Recognition of a Lumosvirus minor tail protein by an antibody Fv

The target was a minor tail protein from Lumosvirus, or possibly a single domain of it. The binder was an antibody Fv comprising heavy-chain (HC) and light-chain (LC) variable domains, each numbered sequentially. Every structure and binding outcome described here came from computational prediction, not from measurement.

Target sequence: MPTIAVYAMDTEGQQQQGSVTVPDEADVQAAALALRDELISRGYFCSPQYIIRDSVESPLTVGEASFTMTTEAYRVAEIPAELL

Starting design: VH: QVQLQQSDAELVKPGASVKISCKASGYTFTNHYMHWAKQKPEQGLEWIGYIKISNGNTKYNEKFKGKATLTADKSSSTAYMQLNSLTSEDSAVYFCKRGLLDHWGQGTTLTVSS VL: DIQMTQSPASLSVSVGETVTITCRASENVFSFVAWYQQKQGKSPQLLVYASDNLADGVPSRFSGSGSGTQYSLKINSLQSEDFGSYYCQHLFNGPHTFGGGTRLEIK

A model of the two together, with the target as the first chain:
Amino acid sequence: MPTIAVYAMDTEGQQQQGSVTVPDEADVQAAALALRDELISRGYFCSPQYIIRDSVESPLTVGEASFTMTTEAYRVAEIPAELL
Amino acid sequence: QVQLQQSDAELVKPGASVKISCKASGYTFTNHYMHWAKQKPEQGLEWIGYIKISNGNTKYNEKFKGKATLTADKSSSTAYMQLNSLTSEDSAVYFCKRGLLDHWGQGTTLTVSS
Amino acid sequence: DIQMTQSPASLSVSVGETVTITCRASENVFSFVAWYQQKQGKSPQLLVYASDNLADGVPSRFSGSGSGTQYSLKINSLQSEDFGSYYCQHLFNGPHTFGGGTRLEIK
């Protein structure tokens, strides 16, 4: 399940971040827009870019023991200007 | 009307310390951060750091750690920047600035003479 | 530290012309870039924040654009009161560094 993060800044110049986890990759742009709209409604200035964090769980076996390994990848995406 | 009134120009000797003041009026002082910047002739602007007035928390540009100390007095609505161990490289105009908004102090000229 | 490389360092133009000043960030600053105007002997004044938002009271002939590492300030139909120095600043991670400045002179 990907996590979306939007960078925001307040009127003091402090950097803030909002994030949300969505069930599907197909939902990431809509989620980024919704999160951006919510942060703007709270008085923040938001980047048109957002971060997608993908977590992948894989099995890891050590001897007879079974574990879950989590790996994370980050990528930058941008909300198309026509949607802003 | 928001105003940031800085202290008068300073002429000091190398090795001394100076404390520049920035008196705020026309807004709720404790609701905002105060930022500081340095400007040398022909070298442009450098960000020094900020102080969160409500709780005194500070953040500094690494270049100015040990050189600058940011404080504030809530009762007088005044922010301060102390500069230590002065050298000729510290000769500049110093500005205070409220947050992201366009409210800069008038600047304080510091001259460190050998 | 994120560096802001501003160009040109100086520019001589006539009233009525269009000017573009650029800043390149050494890494992505996520459009958290401000532009300032400074007249000689005066404090800087905010023109643009968050890359493309015009500050209150700033004439519409000023505009900002850019994302990622490349940012620009544009002045359309230059007026005599527009000459002075211009600076970009990023407001992202680390120290909020300024560009080296652009001196805009009237021909």

The site on the target had two neighboring parts. One was the Thr11–Glu12 loop and the strand continuing through Gly13, Gln14 and Gln15. The other comprised strand residues Tyr7 to Met9, Gln49, Ile51 and Val76, bordered by the loop from Phe45 to Pro48. The HC mainly engaged the first part and the LC the second. Each round tested a mutation on the running best, which was initially the starting design.

Round 1 tested LC Phe92Val in CDR-L3, where the phenylalanine lay against target Tyr7 and Gln15. The mutation was predicted to be severely damaging and was dropped. No reliable binding pose emerged, so the contacts of valine could not be assessed. Its short, branched side chain probably could not replace the reach and flat face of the ring.

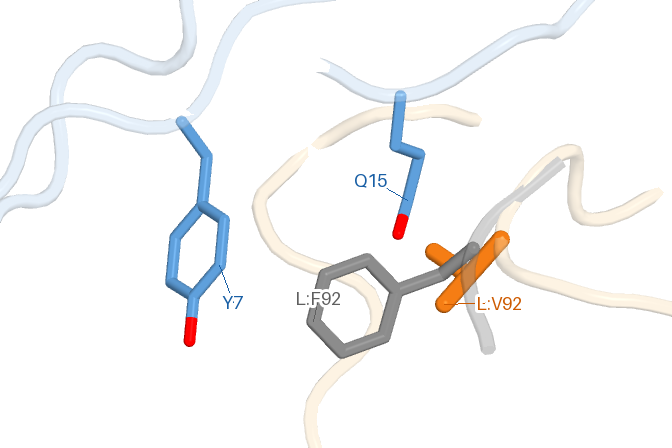
LC Phe92Val beside target Tyr7 and Gln15, with the old side chain in gray, the new one in orange and target residues in blue. Only one of the repeated predictions is pictured each time, with dashes for its possible hydrogen bonds; a bond that most other predictions lack is treated as absent in the text.

In round 2, LC His96Tyr replaced a CDR-L3 residue that only grazed target Gly13. The change was predicted to be neutral, and histidine was retained. Tyrosine made the same glancing contact, suggesting that neither ring contributed much here.

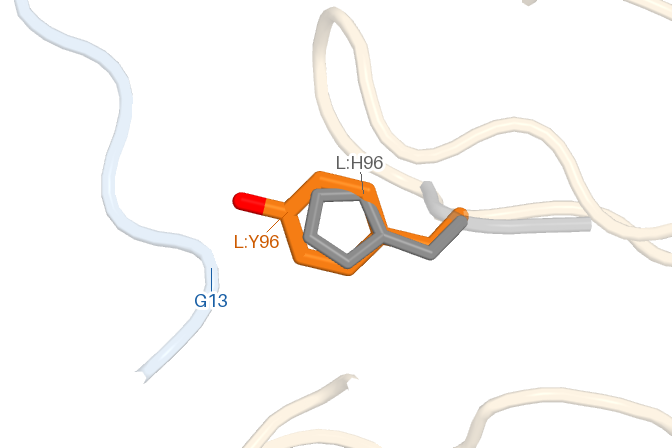
LC His96Tyr near target Gly13.

Round 3 introduced LC Phe32Tyr in CDR-L1. The original ring nestled against target Tyr7, Ala8, Met9, Cys46 and Ser47. The modelled interface deteriorated sharply, and the running best stood. The variant could not be placed on the target with confidence. Since tyrosine adds only a hydroxyl, the site may have lacked room for it or a partner to offset its burial.

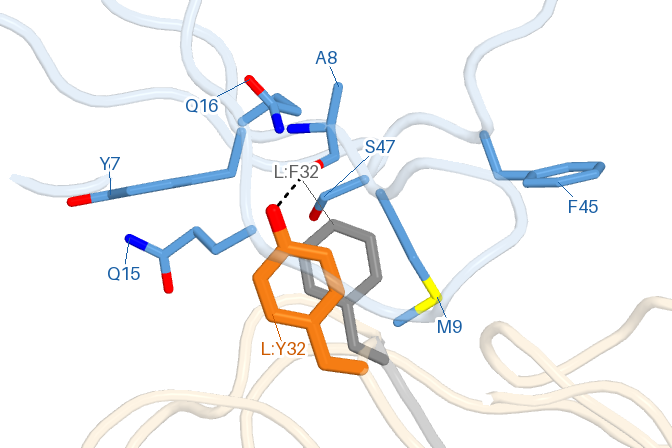
LC Phe32Tyr among target Tyr7, Ala8, Met9, Gln15, Gln16, Phe45 and Ser47.

The mutation in round 4 was LC Phe30Leu, also in CDR-L1. This phenylalanine covered target Tyr7, Ser47, Gln49, Ile51 and Val76, and its backbone was hydrogen-bonded to Ser47. Leucine was predicted to destabilize the complex greatly and was rejected. The binding geometry became uncertain. Hydrophobicity alone was apparently insufficient, perhaps because only a broad ring could span this patch.

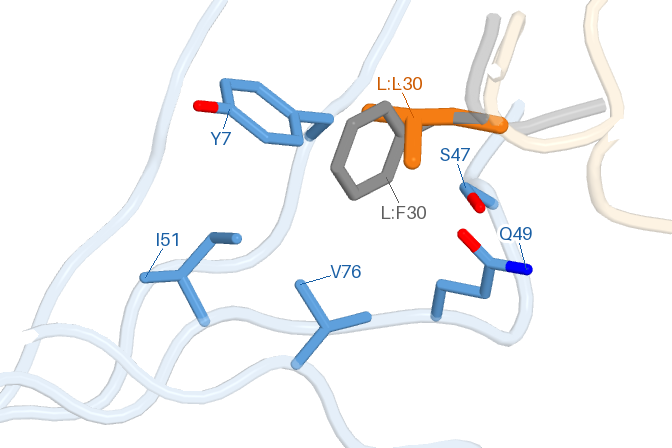
LC Phe30Leu with target Tyr7, Ser47, Gln49, Ile51 and Val76.

Round 5 returned to the ring lying between target residues 7–9 and 46–47, with LC Phe32Met. This was predicted to be strongly deleterious, so phenylalanine stayed. Again there was no dependable model of the complex. Methionine is nonpolar but flexible and narrow, and together with the tyrosine result this suggested a site closely matched to phenylalanine in both shape and polarity.

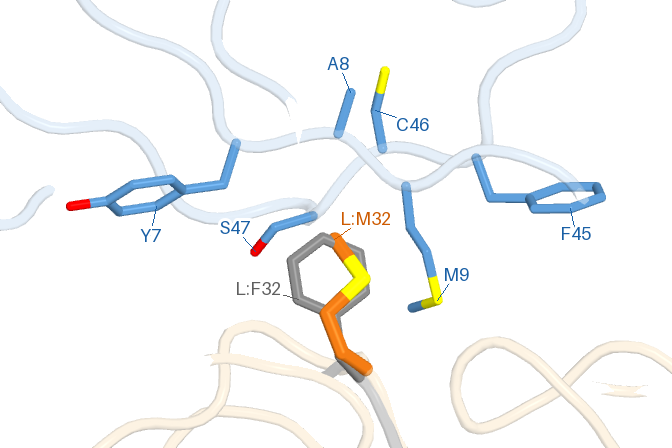
LC Phe32Met, laid onto the earlier design's pose, with target Tyr7, Ala8, Met9, Phe45, Cys46 and Ser47.

In round 6, LC Asn53Lys altered a CDR-L2 residue that had no persistent contact with the target. The mutation was predicted to be beneficial and entered the running best. Lysine formed no lasting contact either, so the contacts did not explain the gain. Long-range attraction to this acidic target was one possibility.

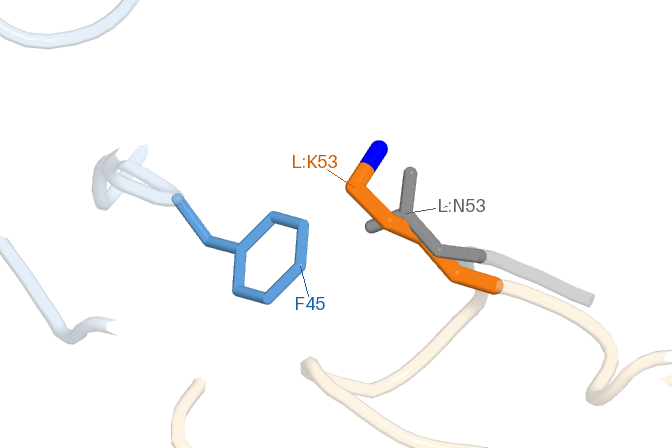
LC Asn53Lys with target Phe45.

Round 7 examined HC Tyr33Trp in CDR-H1. The tyrosine rested on target Glu12 and Gln14, with a hydrogen bond to Gln14 and another from its backbone to Glu12. The modelled interface improved, and the mutation was carried forward. Tryptophan gave up the bond to Gln14 but preserved the other contacts and extended over Gly13. Glycine leaves the backbone accessible, and covering it with the larger indole probably outweighed the lost bond.

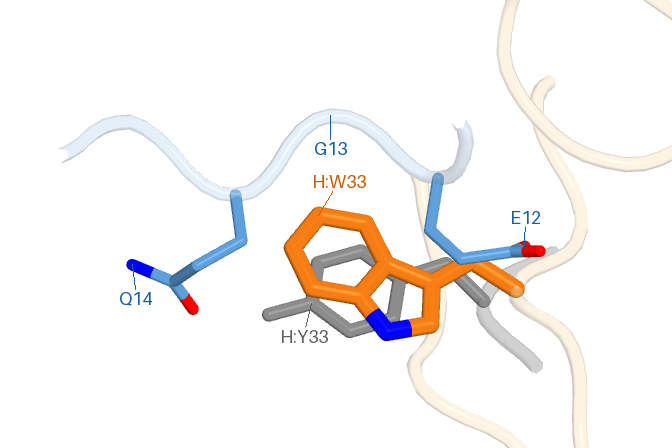
HC Tyr33Trp with target Glu12, Gly13 and Gln14.

With LC Phe30Gly, round 8 removed the side chain that spanned target Tyr7, Ser47, Gln49, Ile51 and Val76. It was predicted to weaken binding drastically and was discarded. No trustworthy pose was obtained. Glycine could in principle still make the backbone bond to Ser47, so this result, like that for leucine, pointed to a need for the ring, although added loop flexibility may also have contributed.

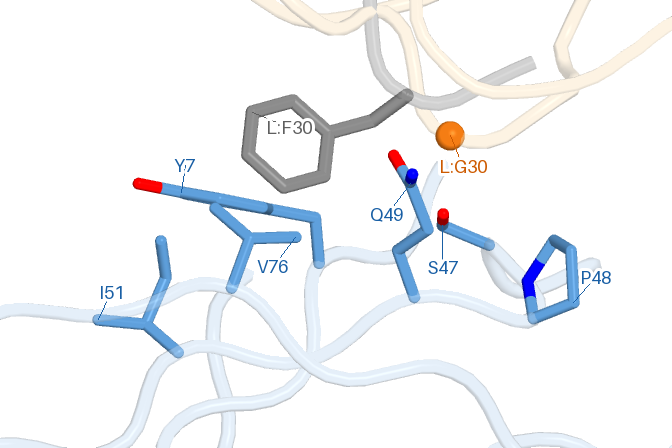
LC Phe30Gly, laid onto the earlier design's pose, with target Tyr7, Ser47, Pro48, Gln49, Ile51 and Val76.

Round 9 tested HC Gly99Lys in CDR-H3, where glycine only brushed target Thr11 and Glu12. The substitution was predicted to be deleterious, leaving the running best unchanged. Lysine made fuller contact with both residues but formed no salt bridge to Glu12, while LC Phe32 lost a contact it had by then made with target Phe45. The added bulk may have shifted the Fv at the expense of the LC fit.

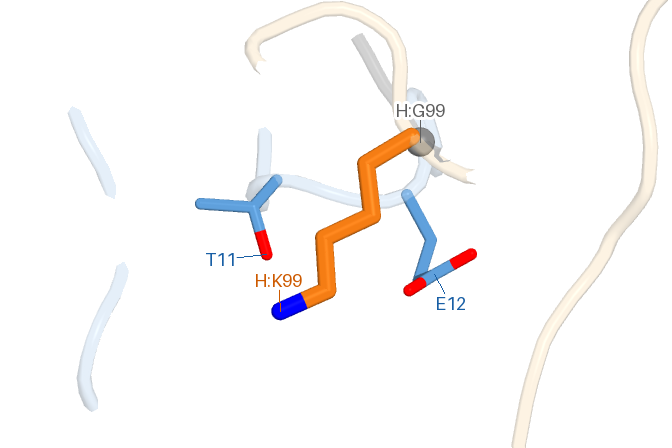
HC Gly99Lys beside target Thr11 and Glu12.

In round 10, HC Leu100Ala shortened the next CDR-H3 residue. Leucine touched target Met9, Thr11, Glu12 and Gly13 and shared a backbone-to-backbone hydrogen bond with Thr11. Alanine was predicted to strengthen binding, and this variant became the running best. The side-chain packing disappeared, but the backbone now bonded to the main chain of Glu12 as well as Thr11. A smaller residue probably let the two loops settle closer together.

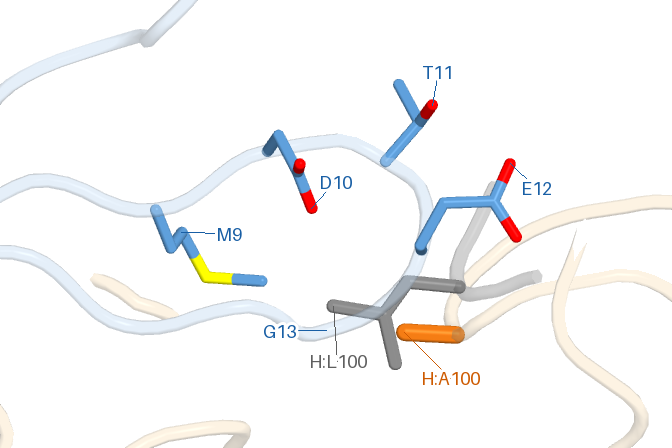
HC Leu100Ala with target Met9, Asp10, Thr11, Glu12 and Gly13.

Round 11 made HC Leu101Met, at a CDR-H3 position in contact with target Thr11. It was predicted to be tolerated without clear advantage, and leucine was kept. Methionine maintained that contact and also reached target Phe45. Any benefit of the extra reach may have been offset by the cost of ordering a more flexible chain.

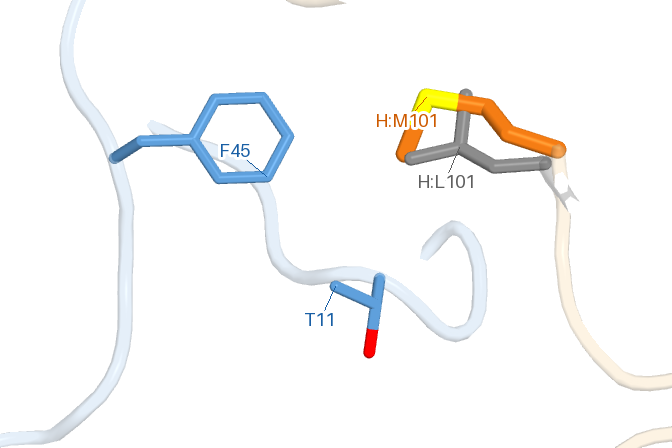
HC Leu101Met with target Thr11 and Phe45.

HC Trp33Ala, in round 12, took away the indole lying over target Glu12, Gly13 and Gln14. This was predicted to be highly damaging and was not adopted. Alanine retained only the backbone bond to Glu12. Although LC Phe92 gained packing against target Gln15, HC Ala100 lost its bond to Glu12, HC Leu101 left Thr11, and LC Phe32 left Phe45. The indole thus seemed to help position the wider interface.

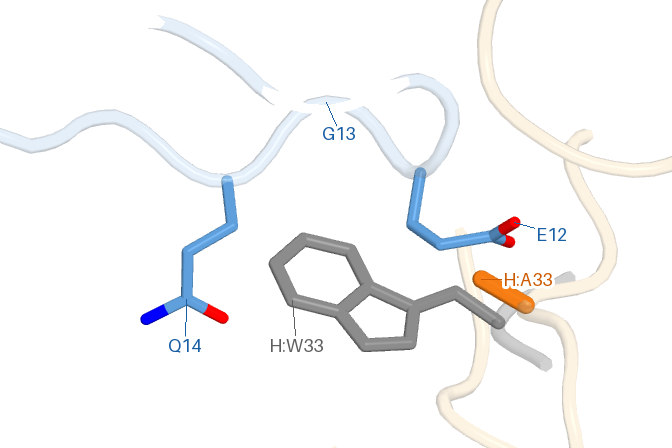
HC Trp33Ala with target Glu12, Gly13 and Gln14.

Round 13 tried HC Ala100Asp, where the alanine backbone paired with target Thr11 and Glu12. The modelled interface deteriorated markedly, and alanine remained. Aspartate contacted Gly13 and kept the bond to Thr11, but the bond to Glu12 was lost. Beyond its extra bulk, the carboxylate was probably unwelcome near the acidic target residues Asp10 and Glu12.

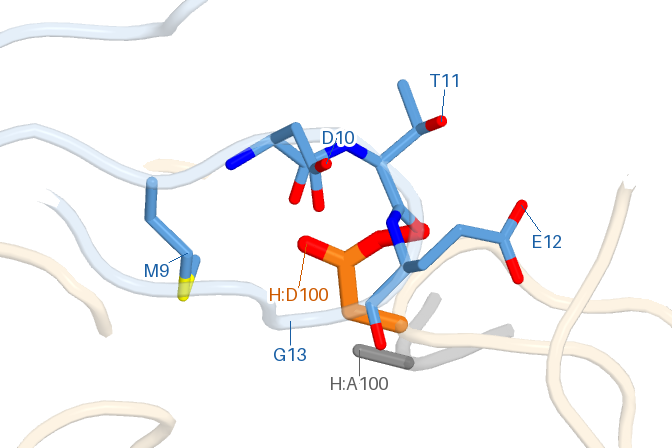
HC Ala100Asp with target Met9, Asp10, Thr11, Glu12 and Gly13.

In round 14, HC Ala100Met replaced the same alanine, with its main-chain bonds to target Thr11 and Glu12. The mutation was predicted to destabilize the complex and was set aside. Methionine lay against Met9, Glu12 and Gly13 but bonded only to Thr11, and LC Phe32 and LC Ala50 both lost contact with target Phe45. Leucine, aspartate and methionine all lacked the backbone bond to Glu12, suggesting that larger side chains held the loops apart.

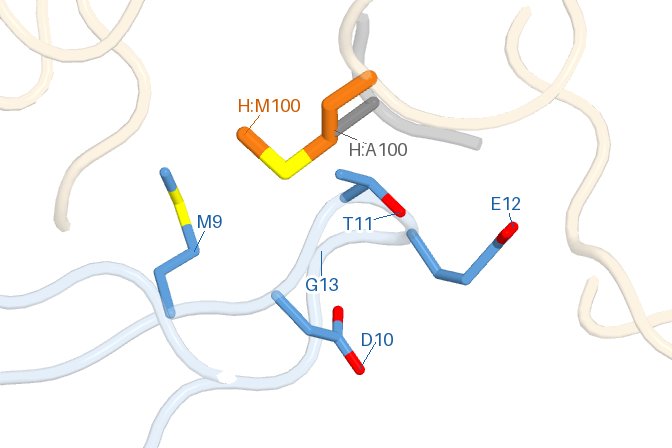
HC Ala100Met with target Met9, Asp10, Thr11, Glu12 and Gly13.

Round 15 tested HC Trp33Phe, changing the ring that covered target Glu12, Gly13 and Gln14. It was predicted to weaken binding, and tryptophan was retained. Phenylalanine kept the backbone bond to Glu12 and the packing on Glu12 and Gln14, but it missed Gly13, and HC Ala100 lost its bond to Glu12. Of the residues tried here, only tryptophan covered Gly13, which may explain its advantage.

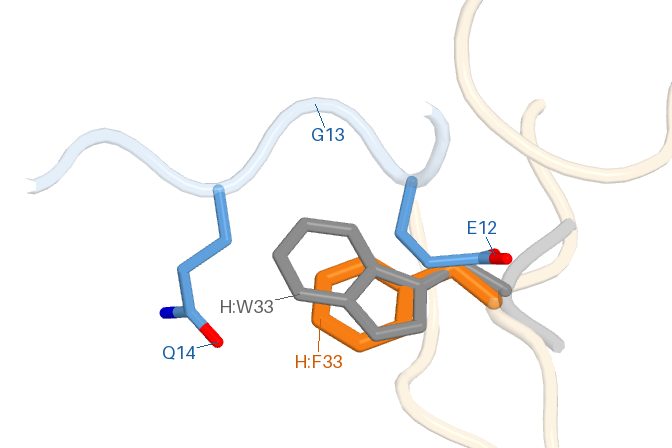
HC Trp33Phe with target Glu12, Gly13 and Gln14.

The best design overall combined HC Tyr33Trp/Leu100Ala with LC Asn53Lys. Its interface was modelled with confidence and was greatly improved over that of the starting design.

Final design: VH: QVQLQQSDAELVKPGASVKISCKASGYTFTNHWMHWAKQKPEQGLEWIGYIKISNGNTKYNEKFKGKATLTADKSSSTAYMQLNSLTSEDSAVYFCKRGALDHWGQGTTLTVSS VL: DIQMTQSPASLSVSVGETVTITCRASENVFSFVAWYQQKQGKSPQLLVYASDKLADGVPSRFSGSGSGTQYSLKINSLQSEDFGSYYCQHLFNGPHTFGGGTRLEIK

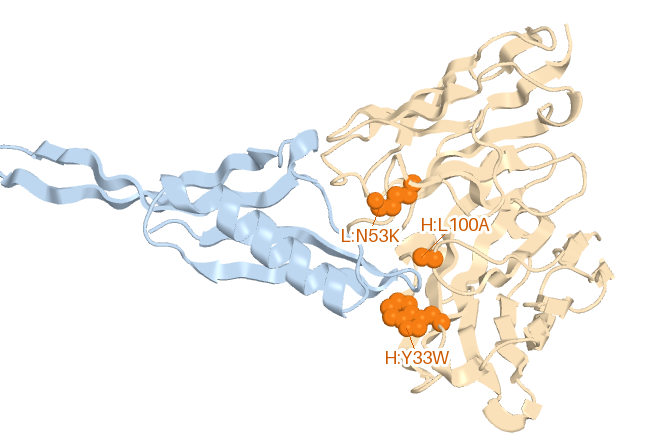
The whole final complex, with the target in pale blue, the binder in pale orange and the side chains that differ from the start as orange spheres.

Against this target, the predictions favored broad rings on its strands and a close backbone approach to its Thr11–Glu12 loop. On the LC, that meant phenylalanine at position 30 over target Tyr7, Ile51 and Val76, at 32 between target residues 7–9 and 45–47, and at 92 against target Tyr7. Lysine at LC 53 was preferred to asparagine for uncertain reasons. On the HC, the models favored tryptophan at 33 across target residues 12–14, glycine at 99, and alanine at 100 for main-chain pairing with target Thr11 and Glu12. HC His32 and His35 also hydrogen-bonded to Glu12 but were never varied, while LC 96 and HC 101 each accepted a conservative change. The predictions argued against nonaromatic replacements for the LC phenylalanines, a hydroxyl at LC 32, smaller side chains at HC 33, and bulk at HC 99 or 100, with a negative charge at 100 especially disfavored.